The target is an acyl carrier protein from Myxococcota, a small protein of the kind that carries growing fatty acid chains between enzymes.

Target sequence: MSIADQVMQIIAEHLEKDVEELNPDALFVQDMGADSLDLSELVIAFEQTFNIRVPPEHAAQIRSPRSAIEYIEARASGAPGKTA

The binder is an antibody Fv, which starts as: VH: QVQLTESGPGLVAPSQSLSITCTVSGFSLTKYRVHWVRQPPGKGLEWLVVILSNGSAVYNSALKSRLSISKDNSKSQVFLKMNSLQTDDTAMYYCARLGKVMYWGQGTTLTVSS VL: DIELTQSPATLSVTPGDSVSLSCRASQSVYKNLHWYQQKSHESPRLLIKYASTLHSGIPSRFSGSGSGTDFTLSINSVETEDFGMYFCQQGSSEPWTFGGGTKLEIK

A model of the two together, with the target as the first chain:
Amino acid sequence: MSIADQVMQIIAEHLEKDVEELNPDALFVQDMGADSLDLSELVIAFEQTFNIRVPPEHAAQIRSPRSAIEYIEARASGAPGKTA
Amino acid sequence: QVQLTESGPGLVAPSQSLSITCTVSGFSLTKYRVHWVRQPPGKGLEWLVVILSNGSAVYNSALKSRLSISKDNSKSQVFLKMNSLQTDDTAMYYCARLGKVMYWGQGTTLTVSS
Amino acid sequence: DIELTQSPATLSVTPGDSVSLSCRASQSVYKNLHWYQQKSHESPRLLIKYASTLHSGIPSRFSGSGSGTDFTLSINSVETEDFGMYFCQQGSSEPWTFGGGTKLEIK
Repeated sequence: MSIADQVMQIIAEHLEKDVEELNPDALFVQDMGADSLDLSELVIAFEQTFNIRVPPEHAAQIRSPRSAIEYIEARASGAPGKTA
Repeated sequence: QVQLTESGPGLVAPSQSLSITCTVSGFSLTKYRVHWVRQPPGKGLEWLVVILSNGSAVYNSALKSRLSISKDNSKSQVFLKMNSLQTDDTAMYYCARLGKVMYWGQGTTLTVSS
Repeated sequence: DIELTQSPATLSVTPGDSVSLSCRASQSVYKNLHWYQQKSHESPRLLIKYASTLHSGIPSRFSGSGSGTDFTLSINSVETEDFGMYFCQQGSSEPWTFGGGTKLEIK
């Protein structure tokens, strides 16, 4: 599975939504109803799944499925999405 | 099929410690957080603590000195301990998965009586 | 900690009446305010999430409104099954807090 597919699956499972119906540009808090504990748990799930550390000052960058994907792709496995 | 079930001692003497267990099924403790909430007879609900998927915890500051929480992910169990019990700790104790969908256990009654 | 103050403490009504229950937060919780029903010897039941969103399976006679610090749960034409306790809960910041509750009882 791609990083994007894995991120979308984690978000759908945690927020109890169908992955096929997730809008990548929806905001976690405003559009998807996440609270502060939901955001903390998503970050924890991403850290565990992708073996990365998300510093607290970076948490603000993770506001939507797309922003999560972009953040993780840039940090996991030397950003493999940098192909031509 | 998400279920949470509390089990505890029922009756405890003052000054002793409470130990109660929440056994969960239908979800993984490595993916979801679990809360403890209590309700004294005839009164409202009081949030006690949450244990996050990574094992870290956030405590109600008023009770933090007396509370500890831990879990065993492989056994699907969450453990709540409260020290220095007094009679006003008498309550129904619930574990719950409180998110977009709310799942509550049936609760377990603790009576603190001399 | 964010305190939630519910009023009235008790509301005595006849089936068919329409009622409103108040929850006031000590500081803004934006829309992160949820309403529960609890009947004797039962676990809490979610009615309204995020101030105004009706939870799946909850009758449309229940509705919620408000944002910031002032919130209202409305029950349009109370039915006999609606008697019990109602409380609000904020999830905006830790620790999560609950209101003291409003008892809806038969007149």

Numbering runs sequentially along each chain, without an antibody numbering scheme. The site takes in target E13, L15, V29, Q30, M32, S36, L37, D38 and E41 in helices, and E16, K17, G33, A34 and D35 in loops. All structures and binding outcomes here are computed, and none is measured.

Trial 1 combines heavy-chain S53->V in CDR-H2 with light-chain S92->L in CDR-L3. The first serine hydrogen-bonds to target E41, and the second grazes target S36. The variant is predicted to bind far more strongly than the start, and becomes the running best. V53 loses its hydrogen bonds, but L92 makes a backbone-to-backbone bond with S36. Heavy-chain R33 gains a salt bridge to target E41, and light-chain Y30 settles against target V29 and Q30, while a few other contacts lapse. The interface may have reseated, and neither mutation can take sole credit.

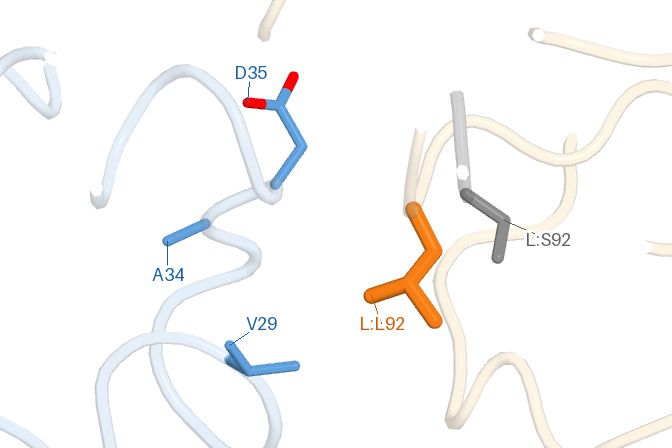
Light-chain S92->L near target V29, A34 and D35, with the old side chain gray, the new one orange and target residues blue. Only one of the repeated predictions is pictured each time, with dashes for its possible hydrogen bonds; some don't hold up in repeat predictions, and the text doesn't count them.

In trial 2, consider light-chain G91->S, at a CDR-L3 glycine that brushes target D35. Relative to the running best, predicted affinity is lowered. The serine only skims target D35 and S36, and new hydrogen bonds appear elsewhere, so the contacts do not explain the loss. The loop may need glycine's flexibility.

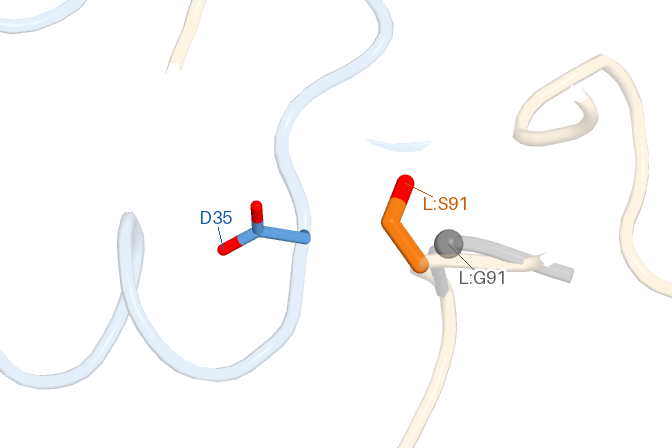
Light-chain G91->S beside target D35.

Trial 3 makes light-chain S93->D, where the serine lightly touches target S36. Swapping it in is expected to leave an about equally good binder, and it is not kept. The aspartate hydrogen-bonds to S36, but perhaps only trades a bond to water for one to protein.

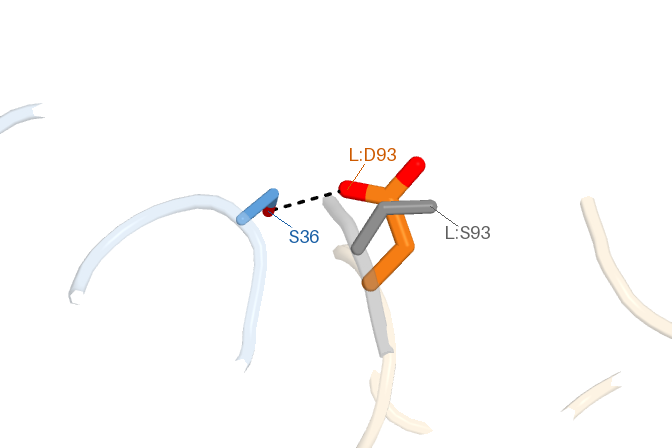
Light-chain S93->D beside target S36.

Trial 4 builds light-chain V29->I from the running best, at a CDR-L1 position with no lasting target contact. The variant is modelled as neither clearly stronger nor weaker, and is set aside. Isoleucine also stays off the target, so its extra methyl group probably matters little.

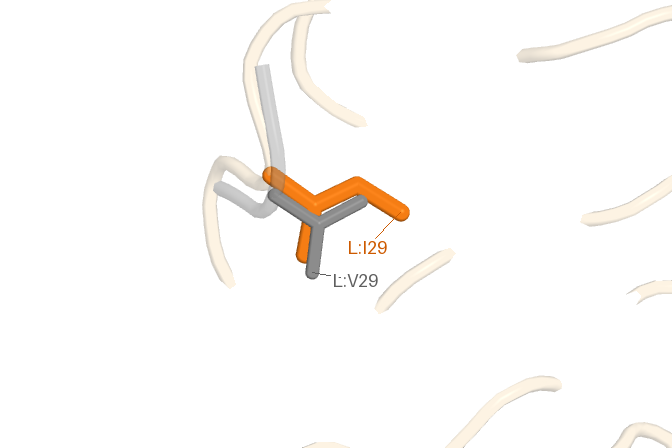
Light-chain V29->I, with no target residue close enough to draw.

In trial 5, consider light-chain Y30->T and L92->N. The tyrosine lies against target V29 and Q30, and the leucine's backbone bonds to target S36. Predicted affinity is sharply lowered. N92 keeps the backbone bond, while T30 hardly reaches V29. Losing the ring's broad packing surface is a likely cause, though the leucine side chain may matter too.

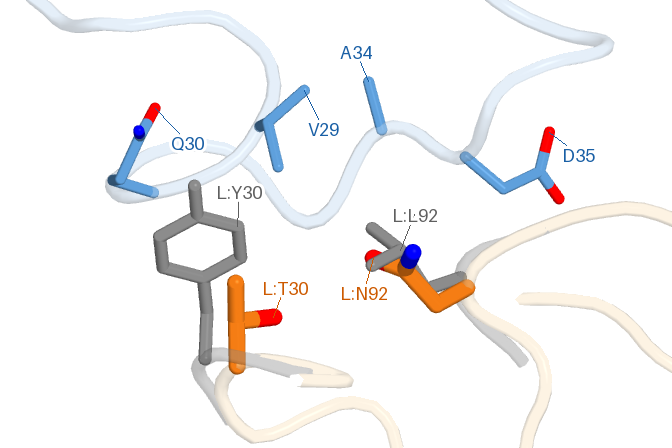
Light-chain L92->N and Y30->T near target V29, Q30, A34 and D35.

Trial 6 pairs heavy-chain R33->S with light-chain Y30->T. The CDR-H1 arginine forms salt bridges with target D35, D38 and E41 and rests on L37, while the tyrosine covers target V29 and Q30. These swaps are expected to leave a far weaker binder. No reliable pose emerges, plausibly because two anchors go at once.

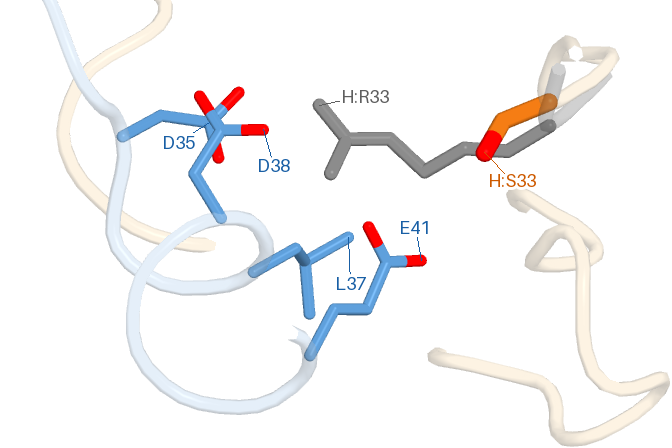
Heavy-chain R33->S, laid onto the earlier design's pose, near target D35, L37, D38 and E41.

Trial 7 builds heavy-chain K100->Q, at a CDR-H3 lysine lying against target E16. The variant is predicted to be the stronger binder, and becomes the running best. Glutamine packs against target L15 and E16 and hydrogen-bonds to the backbone of target M32 and G33. A neutral amide can both donate and accept hydrogen bonds, which seems to suit this exposed backbone better than a positive charge does.

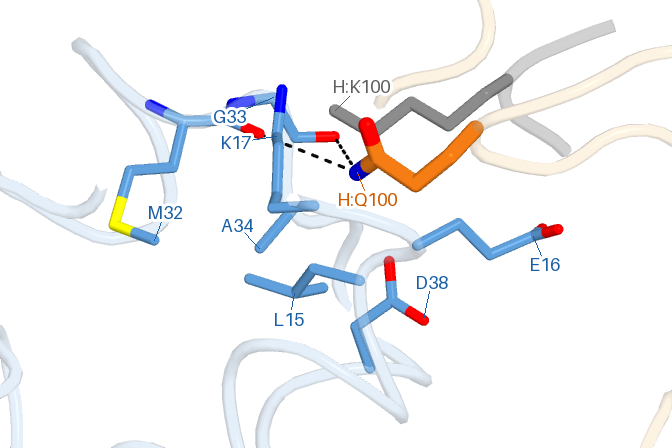
Heavy-chain K100->Q among target L15, E16, K17, M32, G33, A34 and D38.

In trial 8, consider heavy-chain Q100->R with light-chain E94->V. The glutamine holds the contacts just described, and the CDR-L3 glutamate hydrogen-bonds to target S36. Computed affinity is lowered. R100 bonds to the backbone of target L15 instead and brings its charge near target K17, while V94 trades the S36 bond for packing on target L37. Repulsion and lost hydrogen bonds may both contribute, so an acidic target need not welcome positive charge everywhere.

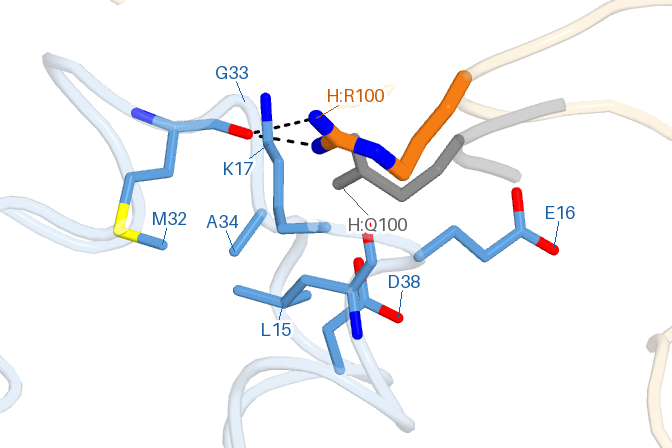
Heavy-chain Q100->R among target L15, E16, K17, M32, G33, A34 and D38.

Trial 9 makes light-chain E94->N and W96->E. The glutamate bonds to target S36, and the tryptophan covers target D35 and L37. Swapping both is expected to leave a weaker binder. N94 only grazes L37, and E96 puts a negative charge near D35. Exchanging aromatic packing for repulsion probably hurts, as may losing the S36 bond.

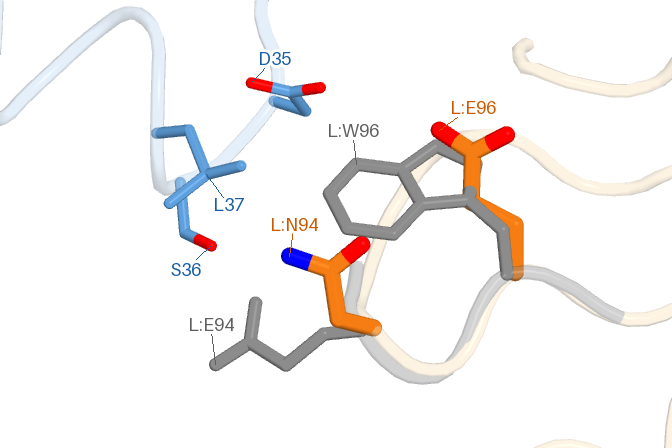
Light-chain W96->E and E94->N near target D35, S36 and L37.

Trial 10 builds heavy-chain V50->W in CDR-H2 and L98->Y in CDR-H3, at residues that just brush target L37 and D35 respectively. The variant is predicted to be much the weaker binder. It cannot be placed with confidence, perhaps because there is no room for one or both rings. A light contact does not guarantee spare space.

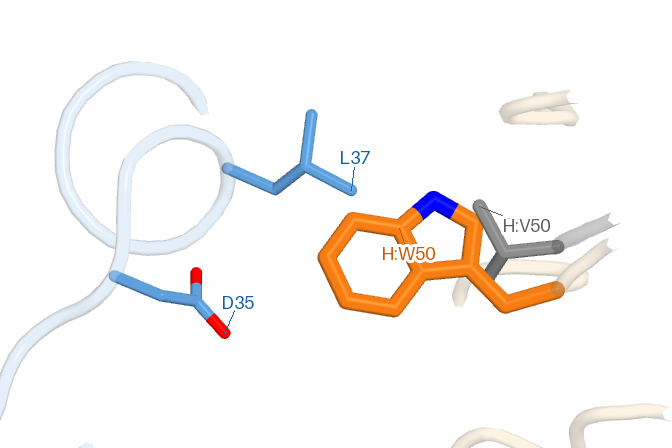
Heavy-chain V50->W, laid onto the earlier design's pose, near target D35 and L37.

In trial 11, consider heavy-chain R33->K with light-chain Y50->R. The arginine bridges target D35, D38 and E41, and the CDR-L2 tyrosine rests on target G33 and bonds to its backbone. Predicted affinity is greatly lowered. K33 keeps D38 and E41 but misses D35. R50 loses the G33 bond, and heavy-chain Q100 lets go of target M32. Lysine's single amino group probably cannot span the acids as arginine's wide guanidinium does, though either mutation could drive the loss.

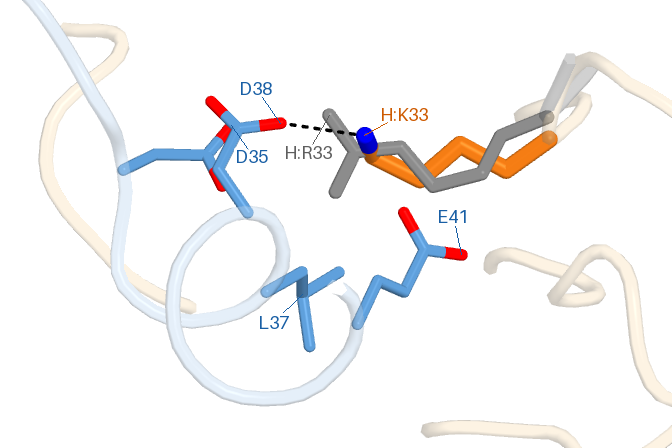
Heavy-chain R33->K near target D35, L37, D38 and E41.

Trial 12 joins heavy-chain R33->K to light-chain E94->Y, changing the partner of those target acids and the glutamate bonded to target S36. These swaps are expected to leave a far weaker binder. Y94 bonds to target D35 and packs against it and L37, but K33 again misses D35, and heavy-chain Q100 loses its hold on target L15 and G33. The recurring pattern suggests that charge alone is not enough at heavy-chain position 33.

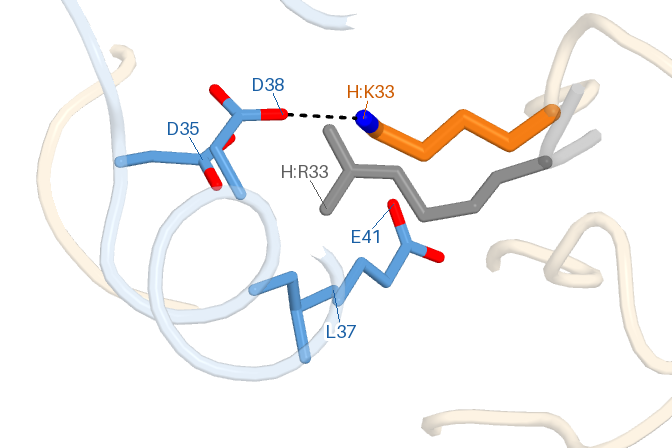
Heavy-chain R33->K beside target D35, L37, D38 and E41.

Trial 13 builds heavy-chain L52->H and V53->K in CDR-H2. Both old residues skim target E41, and the leucine also brushes L37. The variant is modelled as the weaker binder. H52 packs on L37 and K53 forms a salt bridge with E41, so the contacts leave the result unexplained. Possibly the polar groups pay more to shed water than they recover.

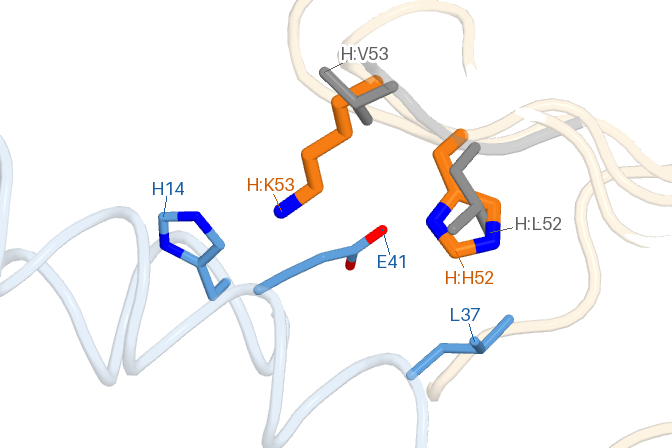
Heavy-chain L52->H and V53->K near target H14, L37 and E41.

In trial 14, consider heavy-chain Y32->H, at a CDR-H1 tyrosine lying against target E16. Predicted affinity is neither clearly raised nor lowered, and the running best stands. Histidine makes the same contact, so either ring apparently serves.

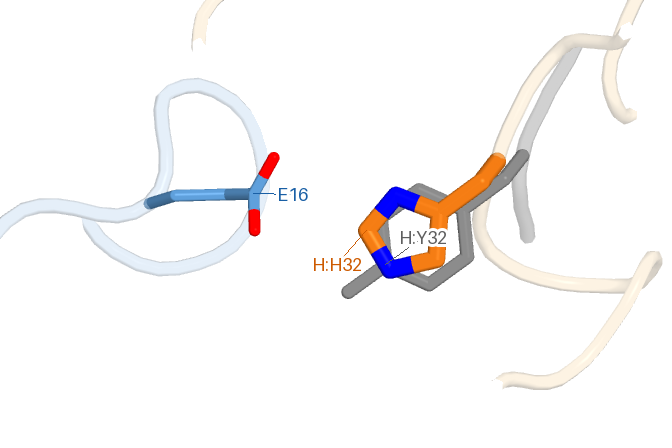
Heavy-chain Y32->H beside target E16.

Trial 15 makes heavy-chain R33->Q and L98->G. The arginine bridges target D35, D38 and E41, and the leucine lightly touches D35. Swapping both is expected to leave a much weaker binder. No dependable pose is found. Glutamine cannot form salt bridges, and glycine may also loosen CDR-H3.

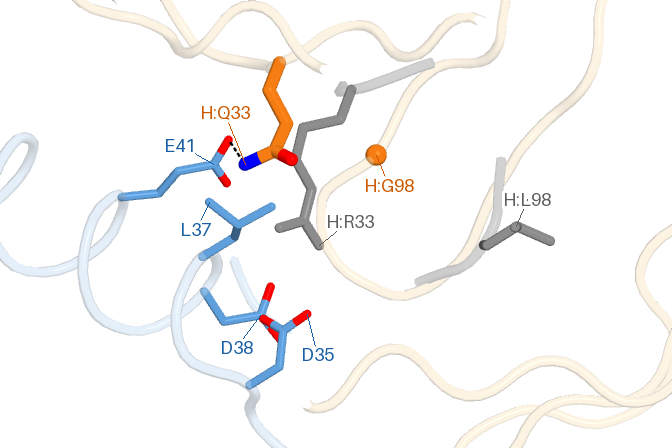
Heavy-chain R33->Q and L98->G near target D35, L37, D38 and E41.

Trial 16 builds heavy-chain R33->S with light-chain N32->L, changing the same arginine and a CDR-L1 asparagine that grazes target G33, A34 and D35. The variant is predicted to be far weaker. Its position on the target is uncertain. Losing the salt bridges is the likeliest cause, though leucine may also sit poorly against polar backbone.

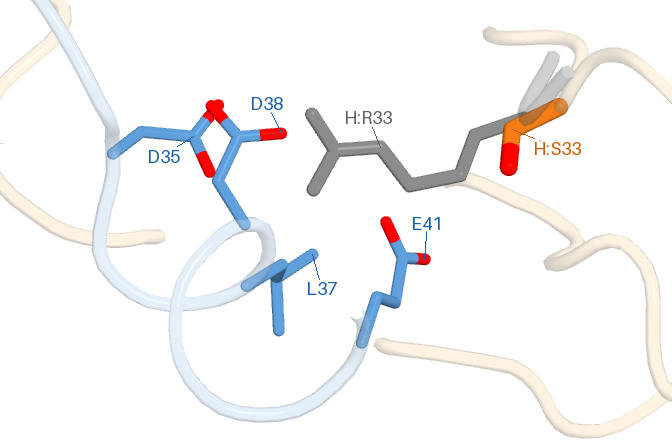
Heavy-chain R33->S, laid onto the earlier design's pose, beside target D35, L37, D38 and E41.

In trial 17, consider heavy-chain Y32->H with heavy-chain V101->D in CDR-H3. Both old residues lie against target E16. Predicted affinity is raised, and this becomes the running best. H32 keeps its contact, while D101 makes no lasting one. Since Y32->H alone changes little, the gain probably comes from the aspartate, alone or together with the histidine. Its contacts do not explain why, though it might help shape the loop.

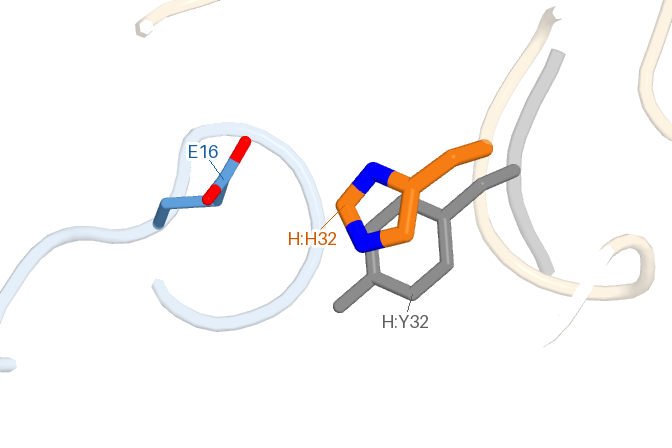
Heavy-chain Y32->H next to target E16.

The best design overall carries heavy-chain Y32->H, S53->V, K100->Q and V101->D, plus light-chain S92->L. It is predicted to bind far better than the start, with a confidently modelled interface.

Its sequence is: VH: QVQLTESGPGLVAPSQSLSITCTVSGFSLTKHRVHWVRQPPGKGLEWLVVILVNGSAVYNSALKSRLSISKDNSKSQVFLKMNSLQTDDTAMYYCARLGQDMYWGQGTTLTVSS VL: DIELTQSPATLSVTPGDSVSLSCRASQSVYKNLHWYQQKSHESPRLLIKYASTLHSGIPSRFSGSGSGTDFTLSINSVETEDFGMYFCQQGLSEPWTFGGGTKLEIK

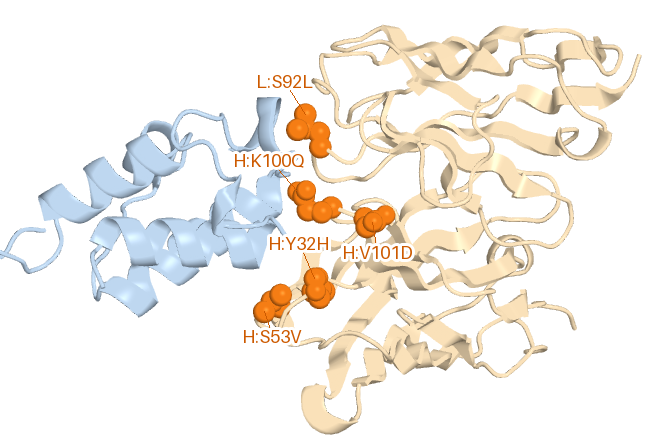
The whole final complex, with the target pale blue, the binder pale orange and side chains that differ from the start as orange spheres.

Against this target, the predictions favor arginine at heavy-chain 33, facing target D35, D38 and E41. Every variant lacking it fares far worse, although each carries a second mutation. They favor neutral glutamine at heavy-chain 100 for the backbone of target M32 and G33, and aspartate at heavy-chain 101 alongside histidine at 32. Heavy-chain K31 and R97, never varied, pair with target E13 and E16.

On the light chain, they favor keeping the aromatic Y30, Y50 and W96 against target V29 and Q30, G33, and D35 and L37 respectively, with E94 and the backbone of L92 bonding to target S36. This evidence comes from paired mutations, whereas the preference for glycine over serine at light-chain 91 is isolated. The predictions discourage positive charge near target K17, negative charge near target D35, and bulky rings at heavy-chain 50 and 98 together. They also warn against assuming that an added hydrogen bond or salt bridge is a gain.